Redesigning a minibinder for acyl carrier protein

The target is acyl carrier protein: MPETIEERVLKVIAKTQRIPVETVTPQSSFEELGIDSMDSINILFDLESEFEVEIDDEQARHIRYVHEMIAGVTKLLEAKEKASQES

The starting design is a 76-residue minibinder: MESEEEREEREKRKIATKFIDYFMAIYYEIMRILKDRGGDEAYERAKKFLRGILRDLVRRFNRDPDAVEVVIKLFQ

This is the structural model for those sequences.
């Protein structure tokens, strides 16, 4: 069974922050997890590498919850699939 | 009890985070100006360049805590 987008995002966050994956949930806030602005930028770049997408800095700058990152990555992958189908 | 080394590392992290916040503010202002007055090509090239610098800065600060001292010395 392939991992879901959610599972992959949670693992990237946990790996980047060096915390147990069990402590990261979609409902977690960045404040709860101790993720500061530099940490969130690191996570953003690691997500771009994991999923081979470009995440818009302006849209990402206001993300405060893990579920917002999951939703953003999901939208980007759906848009990428649509673009490849039209070529 | 926090050691002196632990306190110093926390202080360096605060400086690094503040520097990154200032970089982001400048980055957004440059991108705004280029969106209003630049062509699409200039906008995309500047974005790629500035994001490259940001990625290098964040990686260096996270990998080597002493890299922050370079920034501190630039402002002395």
């Amino acid at each position: 069974m392939p991992e879901t987008i959610e599972e992959r995002v949670l693992k990237v966050i946990a790996k980047t922050q060096r915390i147990p994956v069990e402590t990261v949930t979609p409902q977690s806030s960045f404040e709860e997890l101790g993720i500061d602005s530099m940490d969130s930028i690191n996570i953003l770049f690691d997500l771009e590498s994991e999923f081979e997408v470009e995440i818009d800095d302006e849209q990402a700058r206001h993300i405060r919850y893990v579920h917002e990152m999951i939703a953003g990555v999901t939208k980007l992958l759906e848009a990428k699939e649509k673009a490849s189908q039209e070529s | 009890m926090e050691s002196e080394e632990e306190r110093e590392e926390r202080e360096k992290r605060k400086i690094a985070t503040k520097f990154i916040d200032y970089f982001m503010a400048i980055y957004y202002e440059i991108m705004r100006i280029l969106k209003d007055r630049g062509g699409d090509e200039a906008y995309e090239r500047a974005k790629k360049f500035l994001r490259g610098i940001l990625r290098d800065l964040v990686r260096r600060f996270n990998r080597d805590p002493d890299a922050v001292e370079v920034v501190i010395k630039l402002f002395q």

The site runs from Asp36 to Arg61 of the target and is largely helical. Its Met38, Ile41 and Phe45 offer a hydrophobic surface, flanked by acids: Asp36 and Asp39 at one end, Glu48, Glu54, Asp57 and Glu58 toward the other. The binder meets it with its first two helices. Every structure and outcome here is a prediction, with no binding measurements behind it.

Each mutant is built on the best design so far and compared with it. Replacements are always in the binder.

Q: What does p.Glu9Tyr + p.Tyr28Leu + p.Arg51Lys + p.Val58Arg do? In helix 1, Glu9 has no lasting contact, while Tyr28 lies against target Asp57, Glu58 and Arg61. In helix 2, Arg51 forms salt bridges with target Glu48 and Asp57, and Val58 touches target Met38, Ile41 and Asn42.

A: The mutant is a far poorer predicted binder and cannot be placed reliably on the target. With four simultaneous changes, none can be singled out.

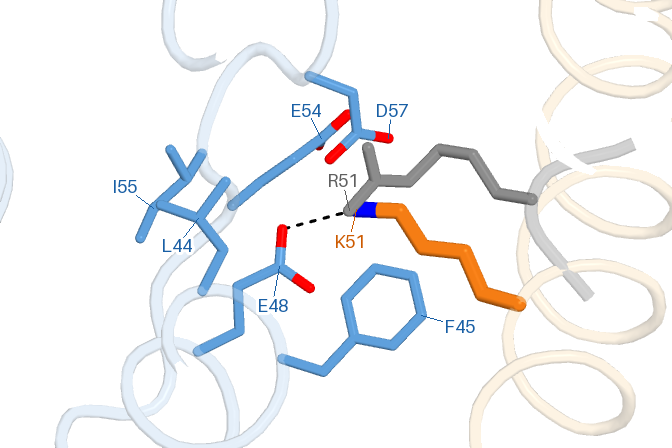
Binder p.Arg51Lys near target Glu48 and Asp57, with the old side chain gray, the new one orange and target residues blue. The close-ups each come from a single predicted structure, whose polar contacts are dashed; the discussion ignores those that don't recur across predictions.

Q: How does p.Arg13Ile + p.Thr17Glu + p.Asp21Met + p.Arg55Tyr fare? Binder Arg13 pairs with target Asp36 and Asp39 and leans on Met38. Its helix 1 neighbors Thr17 and Asp21 graze the target around Ser37, while binder Arg55 rests on target Phe45.

A: It underperforms badly in silico, with no dependable binding mode. Removing a positive charge and adding a negative one beside two target aspartates may be responsible.

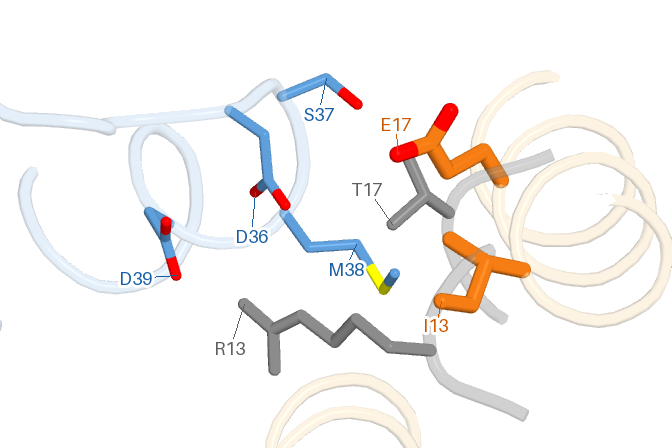
Binder p.Thr17Glu + p.Arg13Ile beside target Asp36, Ser37, Met38 and Asp39.

Q: What about p.Arg55Tyr + p.Val58Arg? These helix 2 positions cover target Phe45 and the Met38, Ile41 and Asn42 patch, respectively.

A: This is a much poorer predicted binder, and its placement is uncertain. Two bulky side chains one turn apart might crowd each other.

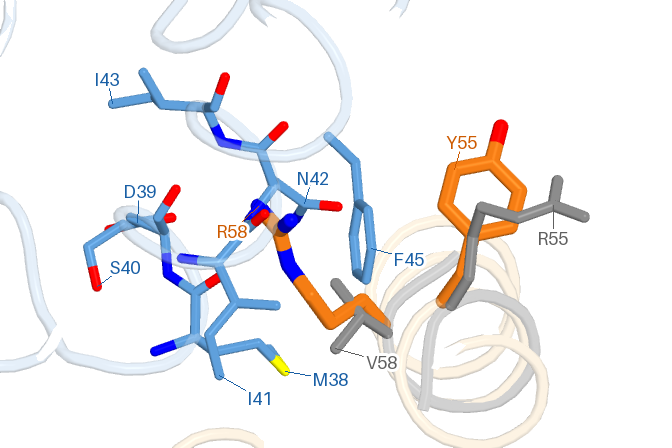
Binder p.Val58Arg + p.Arg55Tyr, overlaid on the earlier pose, near target Ile41, Asn42 and Phe45.

Q: What happens with p.Arg51Asn + p.Leu54Ser? Binder Arg51 reaches target Glu48 and Asp57, and binder Leu54 sits against target Ile41 and Phe45.

A: The mutant underperforms in silico and finds no convincing position. Short polar side chains probably supply neither the charge nor the hydrophobic cover of the originals.

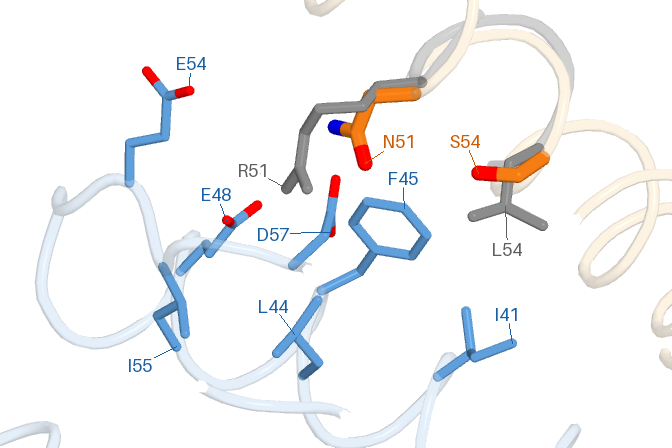
Binder p.Arg51Asn + p.Leu54Ser, overlaid on the earlier pose, near target Ile41, Phe45, Glu48 and Asp57.

Q: How does p.Arg13Leu + p.Ile20Leu + p.Tyr28Gln + p.Arg59Asn compare? Binder Arg13 and Ile20 both touch target Met38, binder Tyr28 hydrogen-bonds to the backbone of target Asp57, and binder Arg59 skims target Asn42.

A: A far poorer predicted binder results, without a trustworthy pose. Losing the salt bridges of binder Arg13 is one possible cause among several.

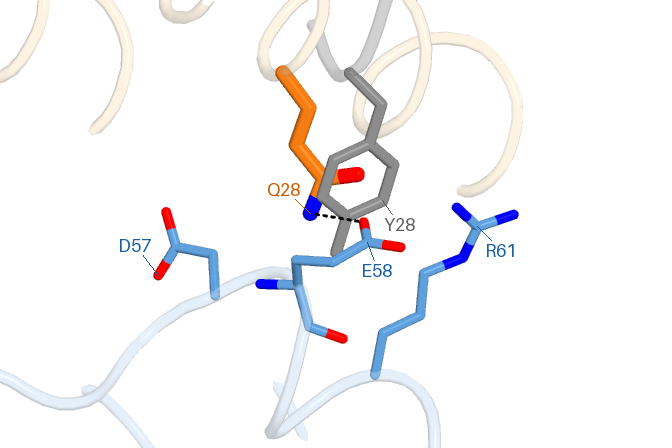
Binder p.Tyr28Gln beside target Asp57, Glu58 and Arg61.

Q: And p.Arg13Trp + p.Asp21Leu? Binder Arg13 bridges target Asp36 and Asp39, while binder Asp21 only brushes target Ser37.

A: It underperforms by a wide margin in silico, and the complex is again ill defined. Tryptophan could cover a methionine, but it cannot offset the charge of two aspartates, which may be the trouble.

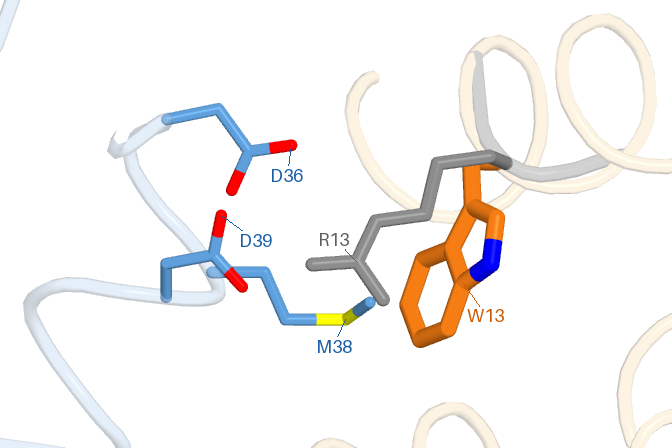
Binder p.Arg13Trp, overlaid on the earlier pose, near target Asp36, Met38 and Asp39.

Q: What does p.Thr17Asn do alone? Binder Thr17, in helix 1, makes only glancing contact with target Asp36, Ser37 and Met38.

A: This is a better predicted binder and becomes the best design so far. Binder Asn17 hydrogen-bonds to target Asp36 and to the backbone of Ser37 and Met38. Its amide seems to reach polar groups at the start of the target helix that the shorter threonine could not.

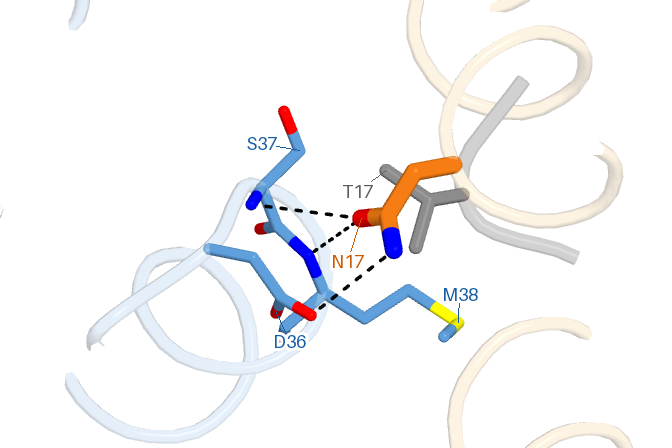
Binder p.Thr17Asn beside target Asp36, Ser37 and Met38.

Q: What follows from p.Arg13Glu + p.Lys47His + p.Arg51Lys + p.Arg59Gln? Binder Arg13, Lys47 and Arg51 all form salt bridges, with Lys47 pairing with target Glu54. Binder Arg59 lies at the fringe of target Asn42 and Asp46.

A: The mutant underperforms in silico. Binder His47 hydrogen-bonds to target Glu54 and Asp57, and binder Lys51 keeps both salt bridges, but Glu13 and Gln59 hold no steady contact. Charge reversal at binder position 13, facing two aspartates, is the likeliest cost.

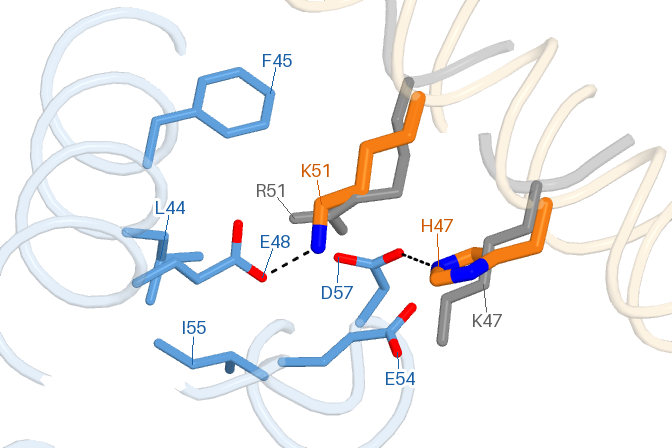
Binder p.Arg51Lys + p.Lys47His near target Phe45, Glu48, Glu54 and Asp57.

Q: Does p.Arg55Asp make a difference? Binder Arg55 lies on target Phe45.

A: It performs about the same in silico and is not kept. Aspartate still touches the target ring, suggesting that this contact does not depend on a positive charge.

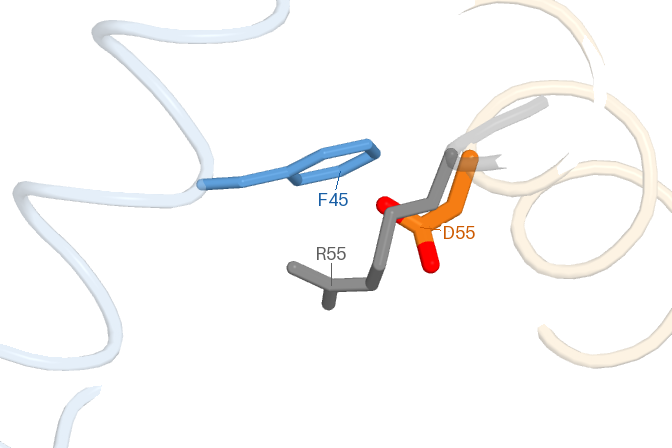
Binder p.Arg55Asp beside target Phe45.

Q: How about p.Asn17Pro + p.Val58Leu? Binder Asn17 holds its hydrogen bonds around target Asp36, and binder Val58 touches target Met38 and Ile41.

A: The result is a much poorer predicted binder with no clear docking position. Proline cannot donate hydrogen bonds and tends to distort helices, making it the more obvious suspect.

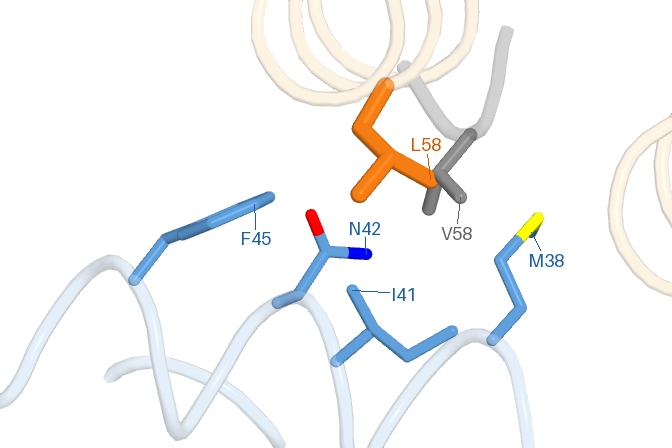
Binder p.Val58Leu near target Met38, Ile41, Asn42 and Phe45.

Q: What does p.Arg51Lys + p.Val58Arg give? Binder Arg51 pairs with target Glu48 and Asp57, while binder Val58 meets target Met38 and Ile41.

A: It strongly outperforms in silico, and both replacements carry forward. Binder Lys51 retains the salt bridges, touches target Phe45 and hydrogen-bonds to the backbone of target Ile55. Binder Arg58 lies along target Ile41 and Phe45, hydrogen-bonds to Asn42 and pairs with Asp46.

Long side chains with charged tips plausibly suit a hydrophobic patch rimmed by acids. Yet both replacements also appeared in the first mutant, which had two other changes and lacked Asn17, so their value seems to depend on context.

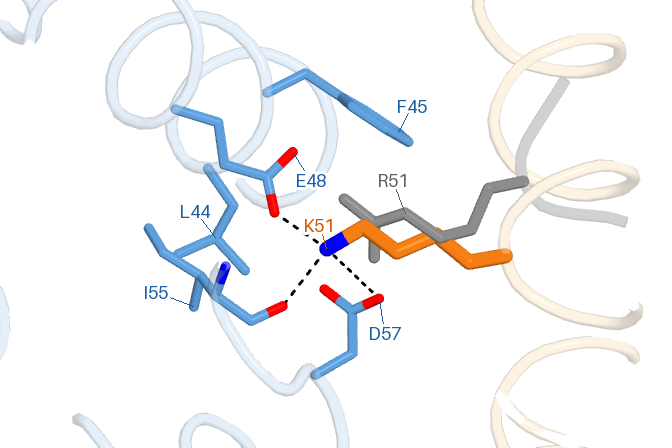
Binder p.Arg51Lys near target Phe45, Glu48, Ile55 and Asp57.

Q: What is the effect of p.Gly39Asp + p.Val71Ala? Binder Gly39 is in a loop and Val71 in helix 3, and neither maintains contact with the target.

A: The mutant is a comparable predicted binder and is set aside. Both new residues stay off the interface, although binder Tyr43 now touches target Asp56.

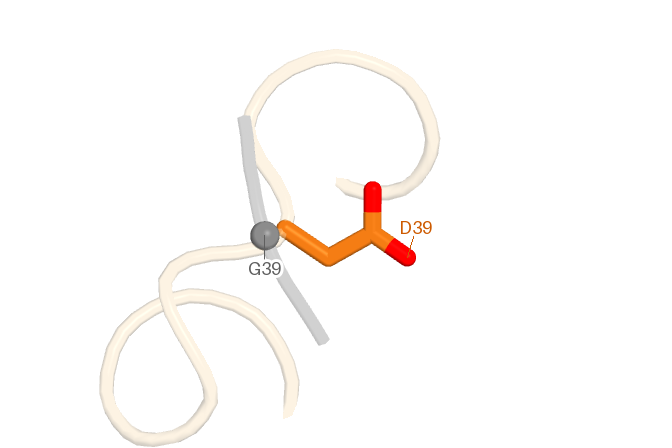
Binder p.Gly39Asp, with no target residue close enough to draw.

Q: How does p.Tyr28Ala + p.Asp36Ala + p.Gly39Asp + p.Arg55Asp do? Binder Tyr28 rests against target Glu58 and Arg61, and binder Arg55 against target Phe45. The binder's own Asp36 and Gly39 have no regular partners on the target.

A: It outperforms in silico, so all four replacements join the best design so far. Binder Ala28 makes only faint contact, but binder Met24 gains target Asp57 and Arg61, and binder Asn17 presses on target Met38. Binder Tyr27 loses its hold on target Asp57. Removing the large ring at position 28 may let helix 1 settle differently, though that change was never tested alone.

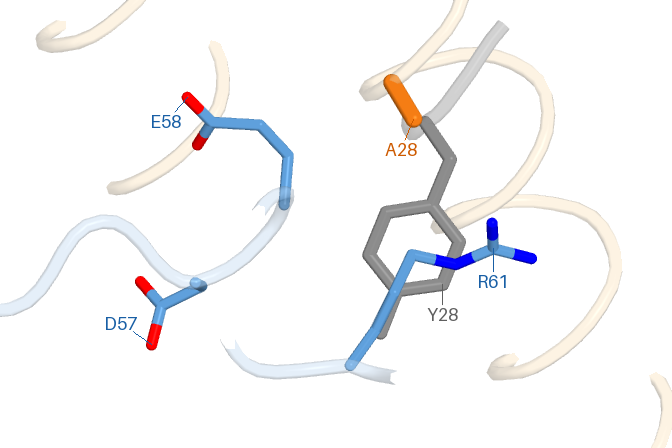
Binder p.Tyr28Ala beside target Asp57, Glu58 and Arg61.

Q: What comes of p.Arg60Gly + p.Phe61Leu? In helix 2, Arg60 has no steady partner on the target, while Phe61 covers target Met38.

A: This is a poorer predicted binder. Binder Leu61 still reaches the methionine, so the contacts do not explain the drop. A smaller hydrophobic surface or a helix-loosening glycine could contribute.

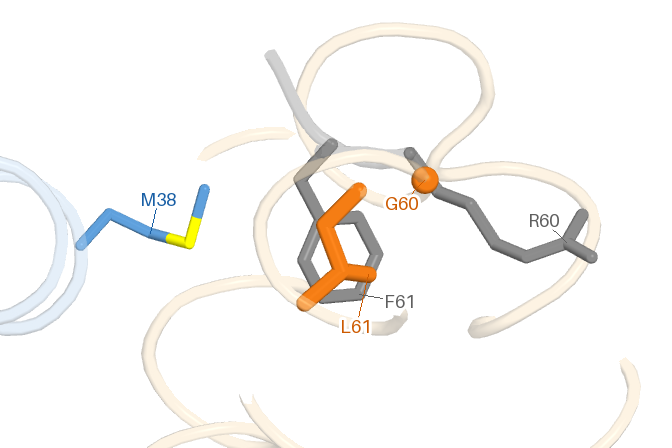
Binder p.Phe61Leu + p.Arg60Gly near target Met38.

Q: What about p.Tyr27Arg + p.Ala28Gly + p.Asp55Leu + p.Phe61Tyr? Binder Tyr27 leans on target Glu58, with binder Ala28 just in reach of it. Binder Asp55 and Phe61 touch target Phe45 and Met38, respectively.

A: It underperforms severely in silico and has no reliable pose. Glycine may weaken helix 1, but any of the four could be involved.

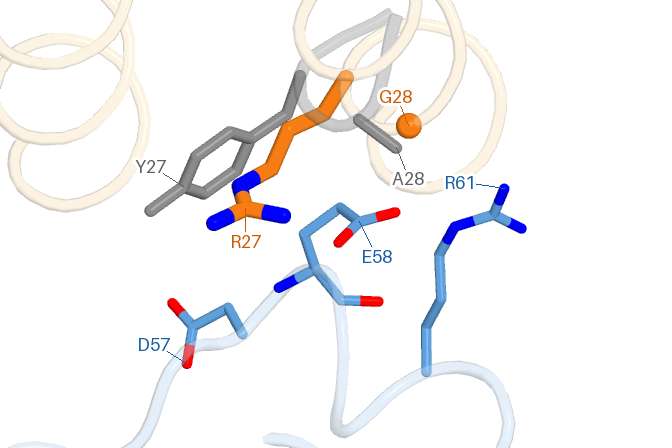
Binder p.Tyr27Arg + p.Ala28Gly near target Asp57, Glu58 and Arg61.

Q: How does p.Ala16Ile + p.Tyr27Arg + p.Tyr43Phe + p.Arg58Glu fare? Binder Ala16 grazes target Met38, and binder Tyr27 and Tyr43 meet target Glu58, the latter only lightly. Binder Arg58 spans target Ile41, Asn42 and Phe45.

A: It is a far poorer predicted binder whose position is unresolved. Glutamate at binder position 58 may be repelled by the acidic surface, though p.Tyr27Arg, shared with the previous mutant, is also suspect.

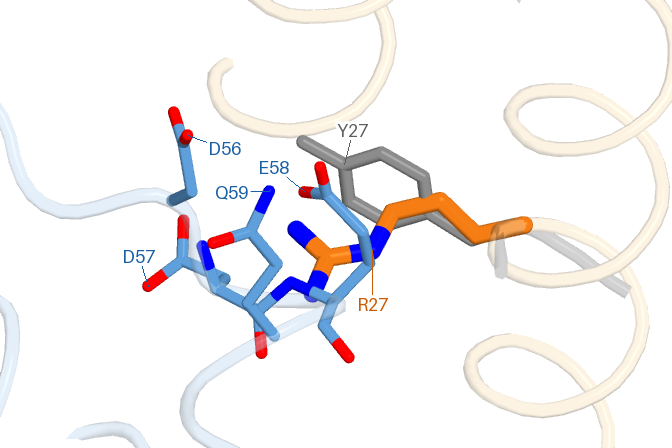
Binder p.Tyr27Arg, overlaid on the earlier pose, near target Asp56, Asp57, Glu58 and Gln59.

Q: What does p.Ala25Pro do? Binder Ala25, within helix 1, just brushes target Arg61.

A: The mutant underperforms sharply in silico. Its local contact is unchanged, but others shift: binder Ile20 gains target Met38 and Ile41, while binder Met24 loses Ile41 and binder Arg58 loses its hydrogen bond to target Asn42. Proline probably distorts the helix that positions the interface.

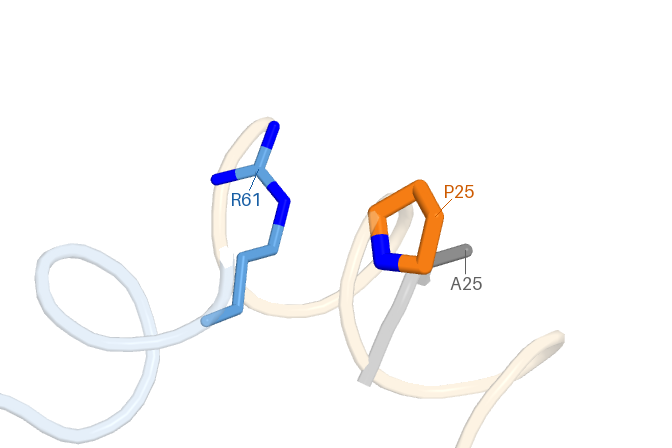
Binder p.Ala25Pro near target Arg61.

Q: What happens with p.Glu5Ala + p.Ala67Arg? Binder Glu5, in helix 1, and Ala67, in helix 3, make no persistent target contacts.

A: It is a poorer predicted binder. Neither new residue engages the target, and although binder Asn17 no longer presses on target Met38, the contacts offer little explanation.

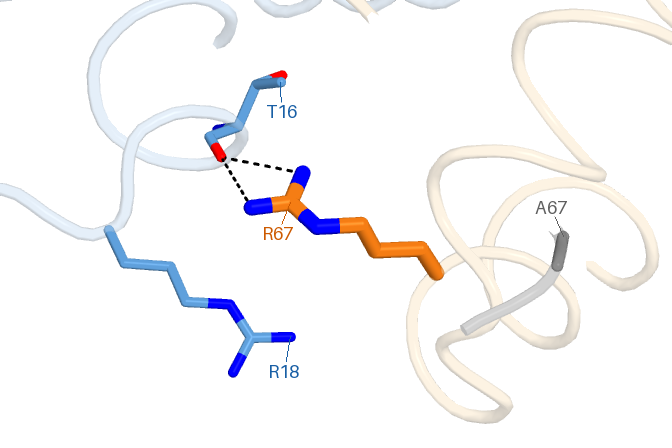
Binder p.Ala67Arg, with the old binder overlaid on the new pose, near target Thr16 and Arg18.

The best design overall carries p.Thr17Asn + p.Tyr28Ala + p.Asp36Ala + p.Gly39Asp + p.Arg51Lys + p.Arg55Asp + p.Val58Arg. It is a far better predicted binder than the start, with a confidently modelled interface.

Its sequence is: MESEEEREEREKRKIANKFIDYFMAIYAEIMRILKARGDDEAYERAKKFLKGILDDLRRRFNRDPDAVEVVIKLFQ

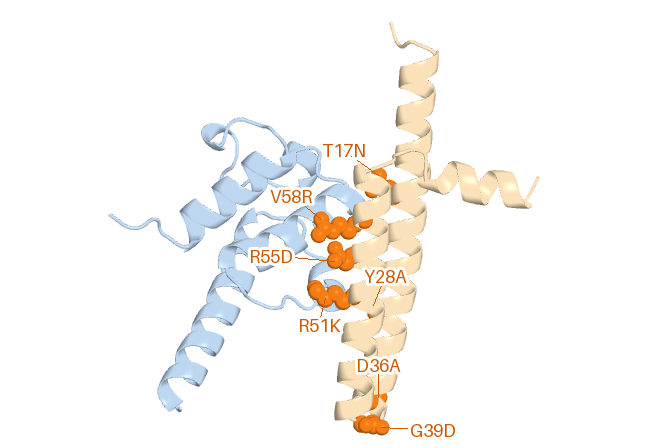
The final complex, with the target pale blue, the binder pale orange and side chains that differ from the start as orange spheres.

The predictions favor hydrophobic cover for the target's Met38, Ile41 and Phe45, supplied by binder Met24, Leu54 and Phe61, with positive charges at the acidic edges. Binder Arg13 pairs with target Asp36 and Asp39, and binder Lys47 with target Asp56. Binder Lys51 and Arg58 do both jobs, lying on target Phe45 while their tips reach polar partners. At binder position 17, asparagine is favored, hydrogen-bonding to target Asp36 and the nearby backbone. Position 55 accepts arginine or aspartate, and position 28 can be small.

The predictions disfavor proline within helix 1. Every mutant that removed Arg13 or Tyr27, shortened Leu54, replaced Phe61 or put an acid at binder position 58 also lost ground, although each carried other replacements too.